Edits to a minibinder against the bacterial ribonuclease VapC

The binder covers a mostly helical surface of VapC, where phenylalanine and leucine side chains lie among lysines, arginines, glutamates and serines. It is a 92-residue protein that meets this surface mainly with its second helix and fourth strand. Every statement about binding here rests on a prediction of the interface, so structures and outcomes alike are computed, not measured.

Target sequence: MTRLLLDSSAYIAFKKRHPEVVETLTQAEEIWISPIVLGELRAGFLQGSKRESNERELRLFLESSRVSVLIVDEETSDRYAIIRVALKKAGTPVAANAIWIAANAMQHGLPILTSDHDFQKIPQVIVRHFSPV

Starting binder: MSEEEKKFVKRVRKAFKKLKKAKEEGIIEVKASDNLRAKVVVKDGKIIIIFEKKKGGKWKPKEVFKENIDSDVIPDEEEIFTLLLIFLDLAD

A model of the two together, with the target as the first chain:
């Protein structure tokens, strides 16, 4: 897998040295992160006791030439609408953050590396699922 | 984490604490292998950890930690190891 979108669960699993996630990120040529994922991570850092160390680690991670941050734009919102309507029709509710992350992935043709089963309910995206350790 | 990595991380933290206590400009190098080392540096009121790996016969440095020397921040072994993991797996 050469290109992927990294969700919050995958970043956390990487830091915890999850073997499958570490191998996947080591081999990836492009690692993309949605601003929604960054918001989730940083909100979690604000609630915890290790905010400064968590921010330093994230900053170093984002400095890698293989890591890039996506832009949420008008085309993202078009994909958000498609996904949201499909989920409503299927009767499978998913939190808004996951829909935005999936819309960002759909826009750029990126598989999502995640342990969150909610992404598997979204047929418009490819999910690389891992089991949390 | 391998025993060699655990020892390296502990030595980096020890060097950090030594320089922070001294509060003077200086450098301590910590060698992990022929191809991996760290430098803990105090300069311009900052304390800095730099990891370096050898690629193509040249050392490639990356600053992984920087704080004001007057802060009470001392990274624990878990943070130093996480910074090392990111450096080894993701740095150019």

Each mutant is made from, and compared with, the best design so far, called the parent. Edited positions always belong to the binder.

Mutant 1. The edit is T to W at position 82, in the second helix, where threonine rests against target K15 and E57. The mutant is predicted to bind far more weakly and is set aside. Tryptophan also reaches target Y11 and F14, but binder L83 and I86 lose touch with target E57, and binder K62 with target L60. The large ring probably props its neighbours away from the surface.

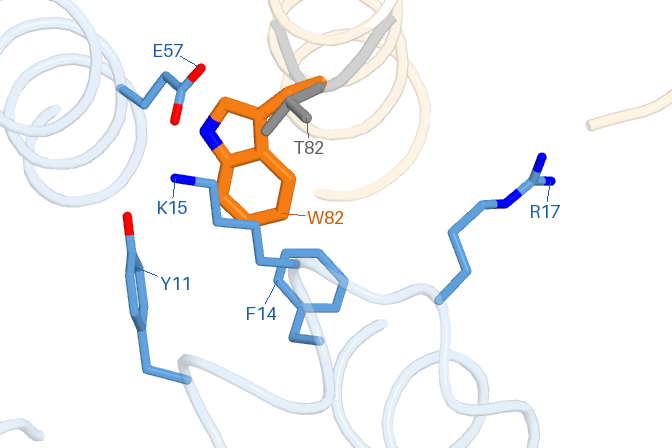
T to W at position 82, with the old side chain in gray, the new one in orange, and target Y11, F14, K15, R17 and E57 in blue. Dashes in these pictures mark polar contacts in a single prediction; the text goes by what most predictions agree on, which may be fewer bonds.

Mutant 2. A to F at position 91 changes a residue in the binder's closing loop that has no steady contact with the target. This is predicted to strengthen binding greatly, and the mutant becomes the parent. Phenylalanine lies against target L60, E63 and S64, and likely covers nonpolar surface that alanine is too short to reach.

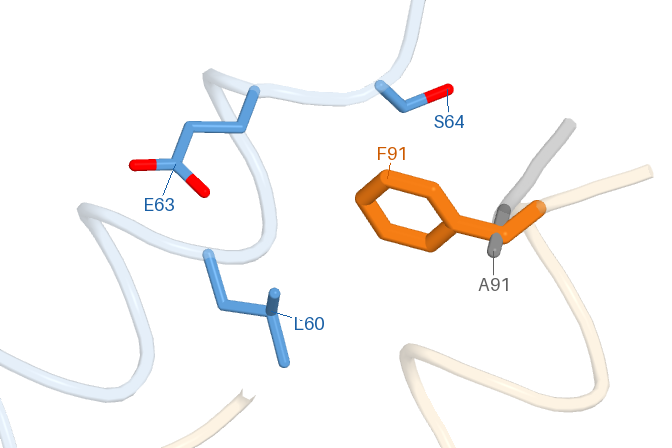
A to F at position 91, beside target L60, E63 and S64.

Mutant 3. I to N at position 86 replaces a second-helix residue nestled among target F14, E57, L60 and F61. A much weaker binder is expected, so the parent stays. Asparagine hydrogen-bonds to the backbone of target E57 and still touches L60, but loses both phenylalanines. A polar bond appears to be poor compensation for that hydrophobic packing.

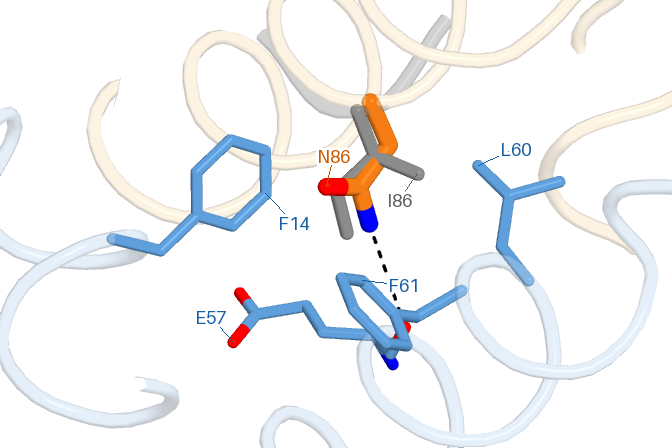
I to N at position 86, with target F14, E57, L60 and F61.

Mutant 4. On the fourth strand, V to W at position 64 alters a side chain that leans on target L60. The edit is expected to hurt badly and is dropped. Tryptophan touches the same leucine and gains no other partner. The contacts do not explain the loss, though the ring may be too bulky for this spot.

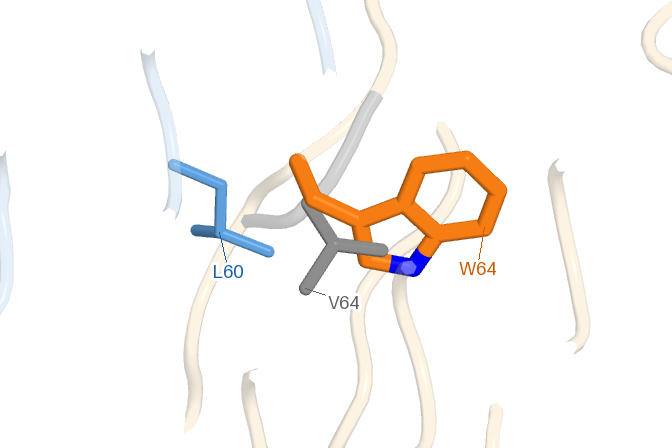
V to W at position 64, next to target L60.

Mutant 5. E to W at position 5 falls in the first helix, where glutamate has no lasting target contact in this parent. Predicted binding is about the same, and the parent is retained. Tryptophan finds no steady partner either, which suggests that added hydrophobic bulk offers little unless it meets the target.

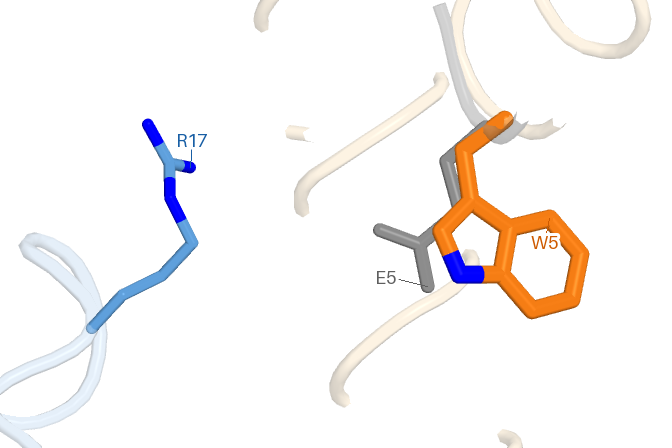
E to W at position 5, with target R17.

Mutant 6. Two edits come together, K to R at position 62 and T to E at position 82. The lysine, on the fourth strand, touches target L60 and forms a salt bridge with E63, while the threonine meets target K15 and E57. The pair is predicted to weaken binding sharply, and neither edit is kept. Both new residues hold the same partners, but binder E79 loses its packing against target E57, and binder L85 against target F14. Placing a carboxylate beside target E57 is a plausible cause, although the two edits are not tested apart.

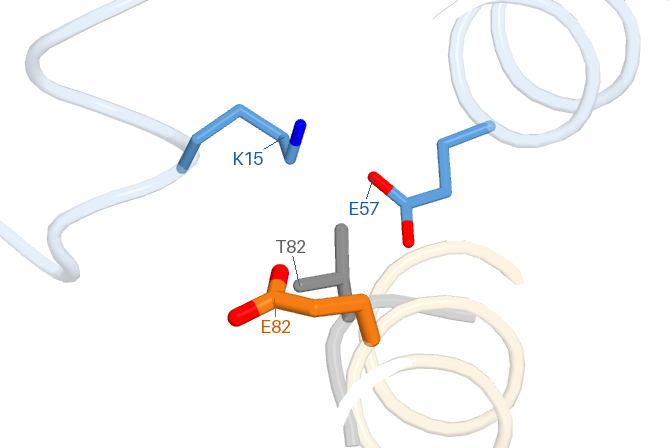
T to E at position 82, beside target K15 and E57.

Mutant 7. I to M at position 86 returns to the isoleucine that contacts target F14, E57, L60 and F61. The mutant is expected to bind about as well as the parent, which stays. Methionine keeps those partners and adds target Y11. Nearby, binder D89 gains a salt bridge to target R17, while binder F81 slips off that arginine and binder L85 off target F14. Set beside the asparagine result, this suggests that the site needs hydrophobic character but allows some freedom of shape.

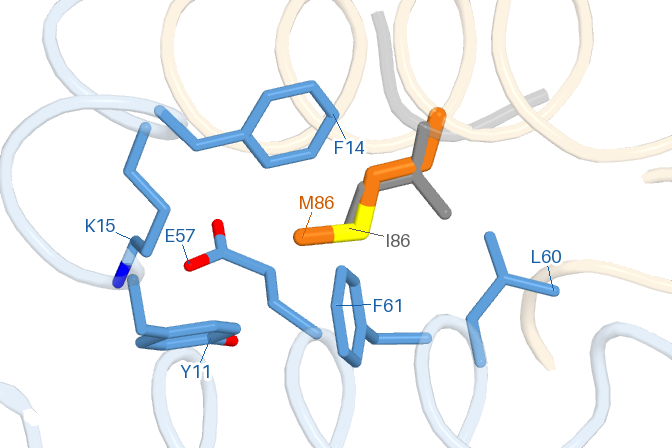
I to M at position 86, among target Y11, F14, K15, E57, L60 and F61.

Mutant 8. V to K at position 64 is paired with D to A at position 76. The valine sits against target L60, and the aspartate, in a loop, forms a salt bridge with target K50. Binding is predicted to be far weaker, and both edits are discarded. The binder cannot be placed reliably on the target, so there are no new contacts to read. Putting a charge against leucine, removing the salt bridge, or both could be responsible.

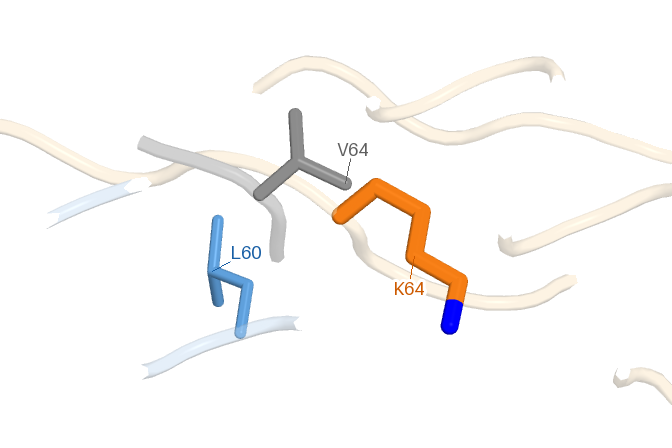
V to K at position 64, with target L60.

Mutant 9. The second helix receives E to D at position 78 and D to I at position 89. The old glutamate pairs with target K50; the old aspartate touches target F14 and makes a backbone hydrogen bond to target R66. This mutant is predicted to bind more tightly and becomes the parent. Binder I89 keeps the aspartate's contacts and extends to target V22, L25 and T26, whereas binder D78 only grazes target K50 and E57. Trading a charge for a hydrocarbon on a largely nonpolar patch is the likely benefit, but neither edit is tested alone.

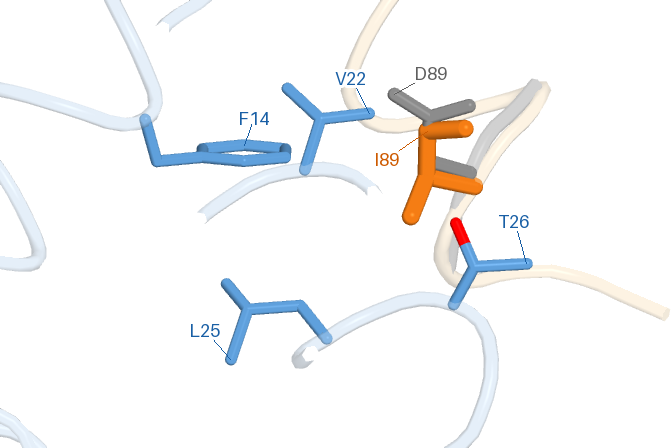
D to I at position 89, with target F14, V22, L25 and T26.

Mutant 10. F to G at position 81 removes a second-helix ring that lies against target R17. The edit is expected to help, and it is carried forward. Glycine makes a backbone hydrogen bond to that arginine, binder E79 gains a hydrogen bond to target S53, and binder L85 now reaches target K15. Glycine usually costs a helix some stability, but here losing the ring may let the helix settle closer to the target.

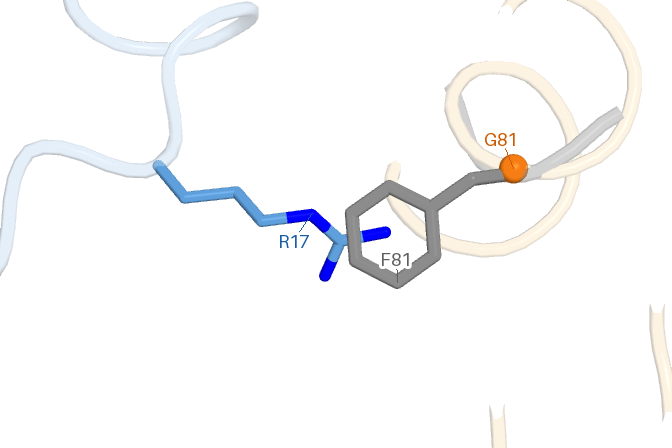
F to G at position 81, beside target R17.

Mutant 11. K to V at position 31 lies on the first strand, where lysine makes no regular contact with the target. Predicted binding is essentially unchanged, and the edit is not adopted. Valine makes no contact either, so the position is probably too remote to matter to the interface.

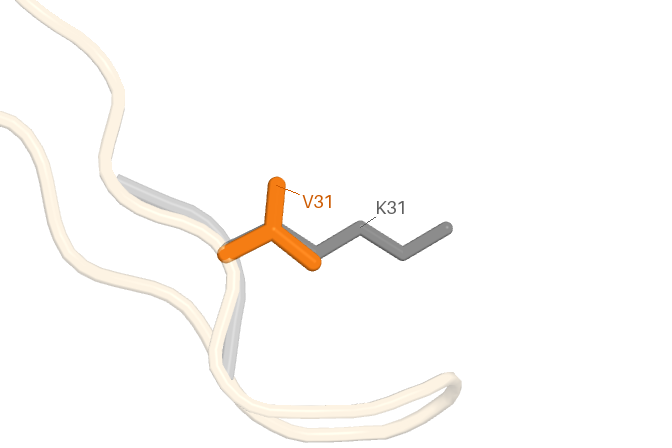
K to V at position 31, with no target residue near enough to draw.

Mutant 12. L to D at position 90 changes the end of the second helix, where leucine contacts target F61 and makes a backbone hydrogen bond to target S64. The mutant is expected to be a far weaker binder and is rejected. Aspartate hydrogen-bonds to target S64 and S65 but leaves F61. The parent's salt bridges from binder E5 to target R17 and from binder D78 to target K50 also vanish, as does the bond from binder E79 to target S53. Losing a hydrophobic anchor seems to disturb even distant parts of the interface.

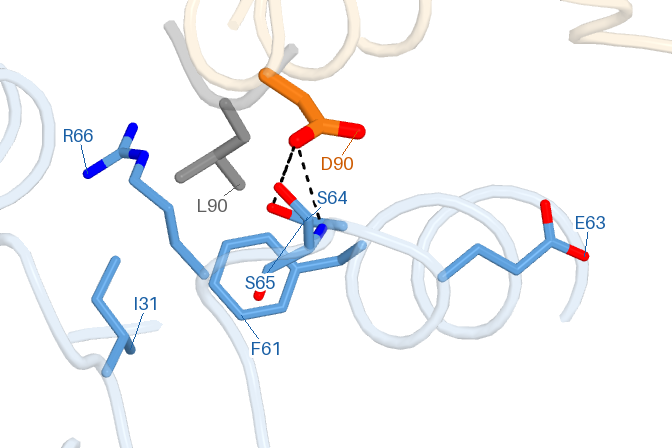
L to D at position 90, with target I31, F61, E63, S64, S65 and R66.

Mutant 13. K to G at position 62 accompanies L to R at position 85. The lysine engages target L60 and E63, and the leucine, in the second helix, lies across target F14, K15 and R17. Together the edits are predicted to weaken binding, so the parent stands. Glycine has no steady contact, and the new arginine gives up the leucine's packing while bringing a positive charge close to target R17. Either change could account for the result.

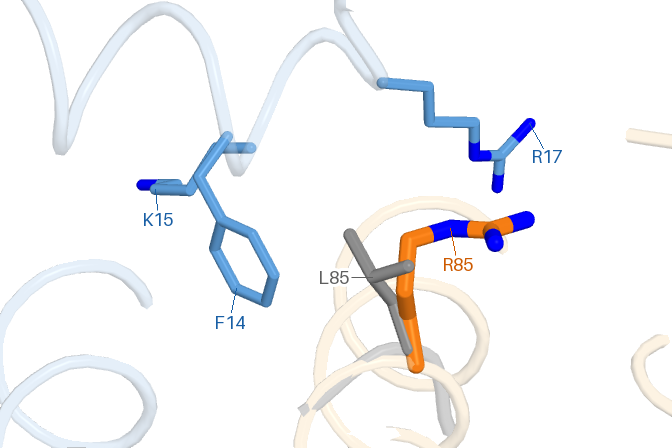
L to R at position 85, near target F14, K15 and R17.

Mutant 14. I to T at position 89 alters the residue that covers target F14, V22, L25 and T26. Little change in binding is predicted, and isoleucine stays. Threonine loses target V22 but holds the others, along with the backbone bond to target R66. Both side chains are uncharged and branch at the beta carbon, which may be enough for this patch.

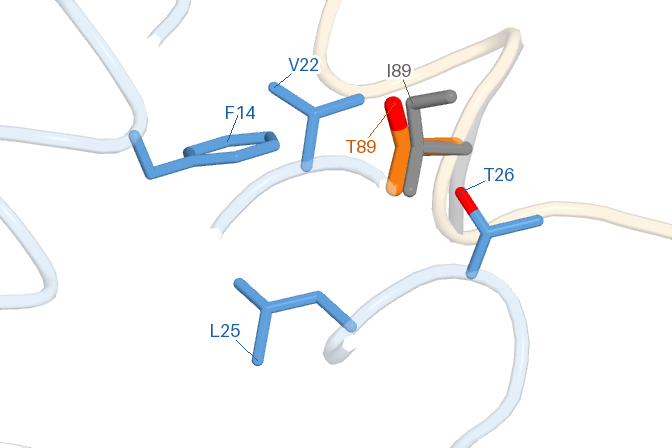
I to T at position 89, with target F14, V22, L25 and T26.

Mutant 15. L to R at position 83 replaces a second-helix leucine resting on target E57 and L60. The mutant is predicted to bind more weakly and goes no further. Arginine keeps both contacts and adds a salt bridge to target E57. However, binder F65 and E79 lose their packing and salt bridge, respectively, with target R56, and binder D78 loses its bridge to target K50. The new ion pair apparently costs more in its surroundings than it brings.

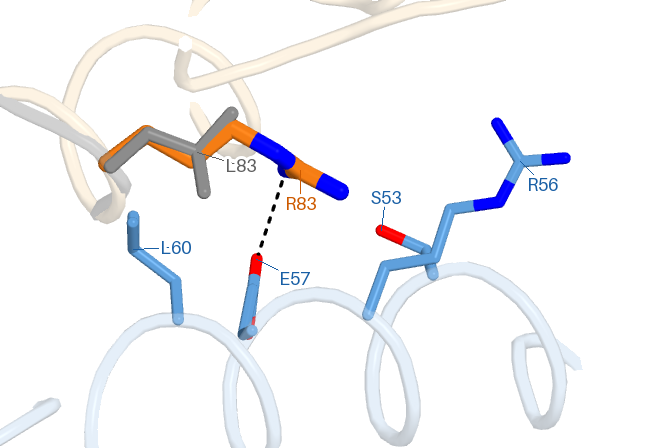
L to R at position 83, with target S53, R56, E57 and L60.

Mutant 16. T to V at position 82 is combined with I to V at position 89. The threonine touches target K15 and E57, and the isoleucine target F14, V22, L25 and T26. The pair is expected neither to help nor to hurt, and is not kept. Binder V82 has the same partners as threonine, while binder V89 gives up only target V22. Valine is close to threonine in shape, so compact size may matter more than the hydroxyl at position 82.

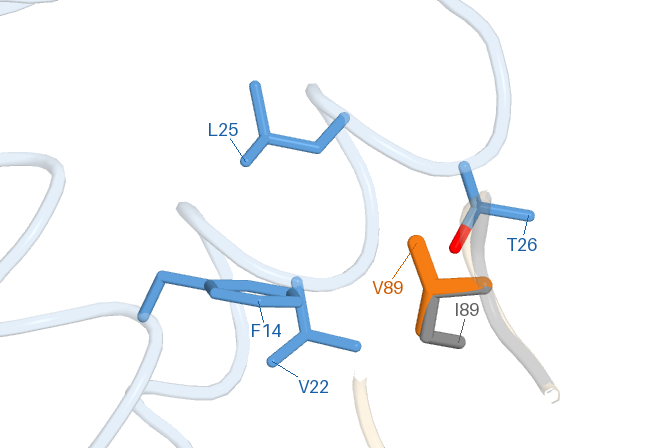
I to V at position 89, beside target F14, V22, L25 and T26.

Mutant 17. E to H at position 79 changes a second-helix glutamate that hydrogen-bonds to target S53, lies against E57 and forms a salt bridge with R56. Predicted binding stays level, and the parent remains. Histidine touches the same target residues and hydrogen-bonds to R56 and E57, while binder D78 loses its bridge to target K50. The new hydrogen bonds may offset the lost charge pairs.

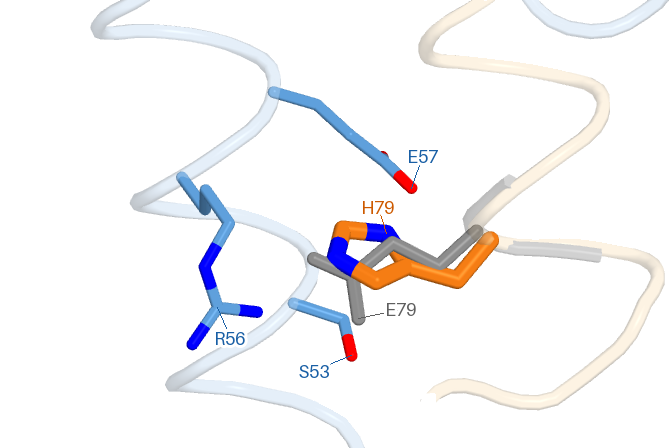
E to H at position 79, with target S53, R56 and E57.

Mutant 18. E to Q at position 79 comes with I to V at position 89. The glutamate engages target S53, R56 and E57, and the isoleucine target F14, V22, L25 and T26. The mutant is predicted to bind about as tightly as the parent and does not replace it. Glutamine contacts only target S53, bonding to its backbone, and valine again falls short of target V22. The salt bridges of binder E5 and D78 disappear, while binder K66 gains a backbone hydrogen bond to target R56. These polar contacts appear to be exchangeable at little cost.

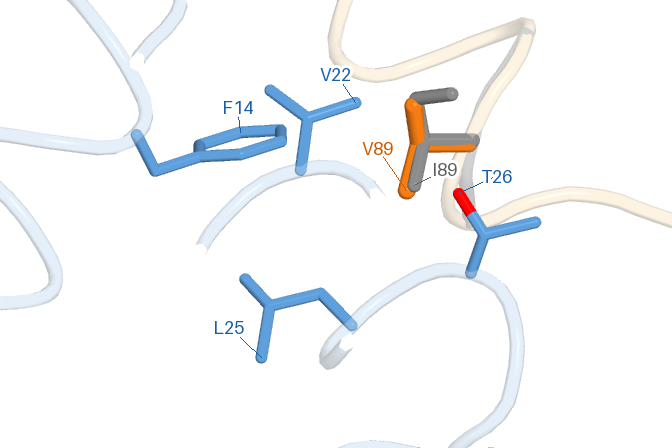
I to V at position 89, shown with target F14, V22, L25 and T26.

The best design overall is mutant 10, which carries E to D at position 78, F to G at position 81, D to I at position 89 and A to F at position 91. It is predicted to bind far more tightly than the starting design, and its interface is modelled with confidence.

Final binder: MSEEEKKFVKRVRKAFKKLKKAKEEGIIEVKASDNLRAKVVVKDGKIIIIFEKKKGGKWKPKEVFKENIDSDVIPDEDEIGTLLLIFLILFD

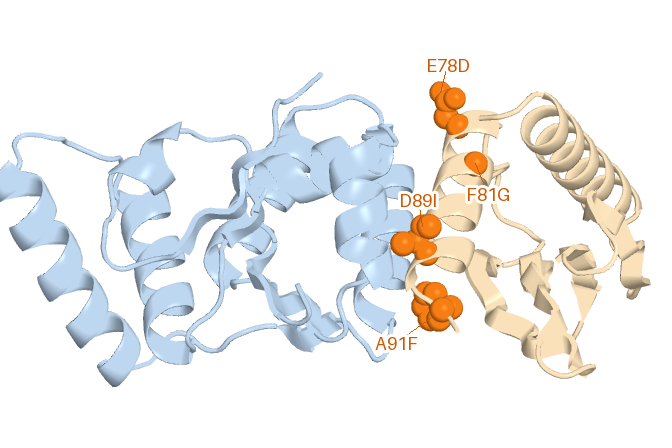
The whole final complex, with the target in pale blue, the binder in pale orange and the side chains that differ from the start as orange spheres.

Against this face of VapC, the predictions favor a helix that lays hydrophobic side chains over target F14, L60 and F61. Binder positions 83, 85, 86 and 90 carry that strip, with isoleucine or methionine at 86 and leucine at the others. Phenylalanine at 91 extends it, and an uncharged, branched residue at 89 (isoleucine, valine or threonine) suits the patch around target L25 and T26. Elsewhere in the binder, small residues are favored: glycine over phenylalanine at 81, threonine or valine at 82, and valine at 64.

Around this core, binder K62, E67, D78 and E79 meet opposite charges on the target, though position 79 also accepts histidine or glutamine. The predictions argue against tryptophan at binder positions 64 and 82, and against trading the hydrophobic residues at 83, 86 or 90 for polar or charged ones, even when a hydrogen bond or salt bridge is gained. With less certainty, since the evidence comes from paired edits, they also disfavor lysine at 64 and like charges beside target R17 or E57.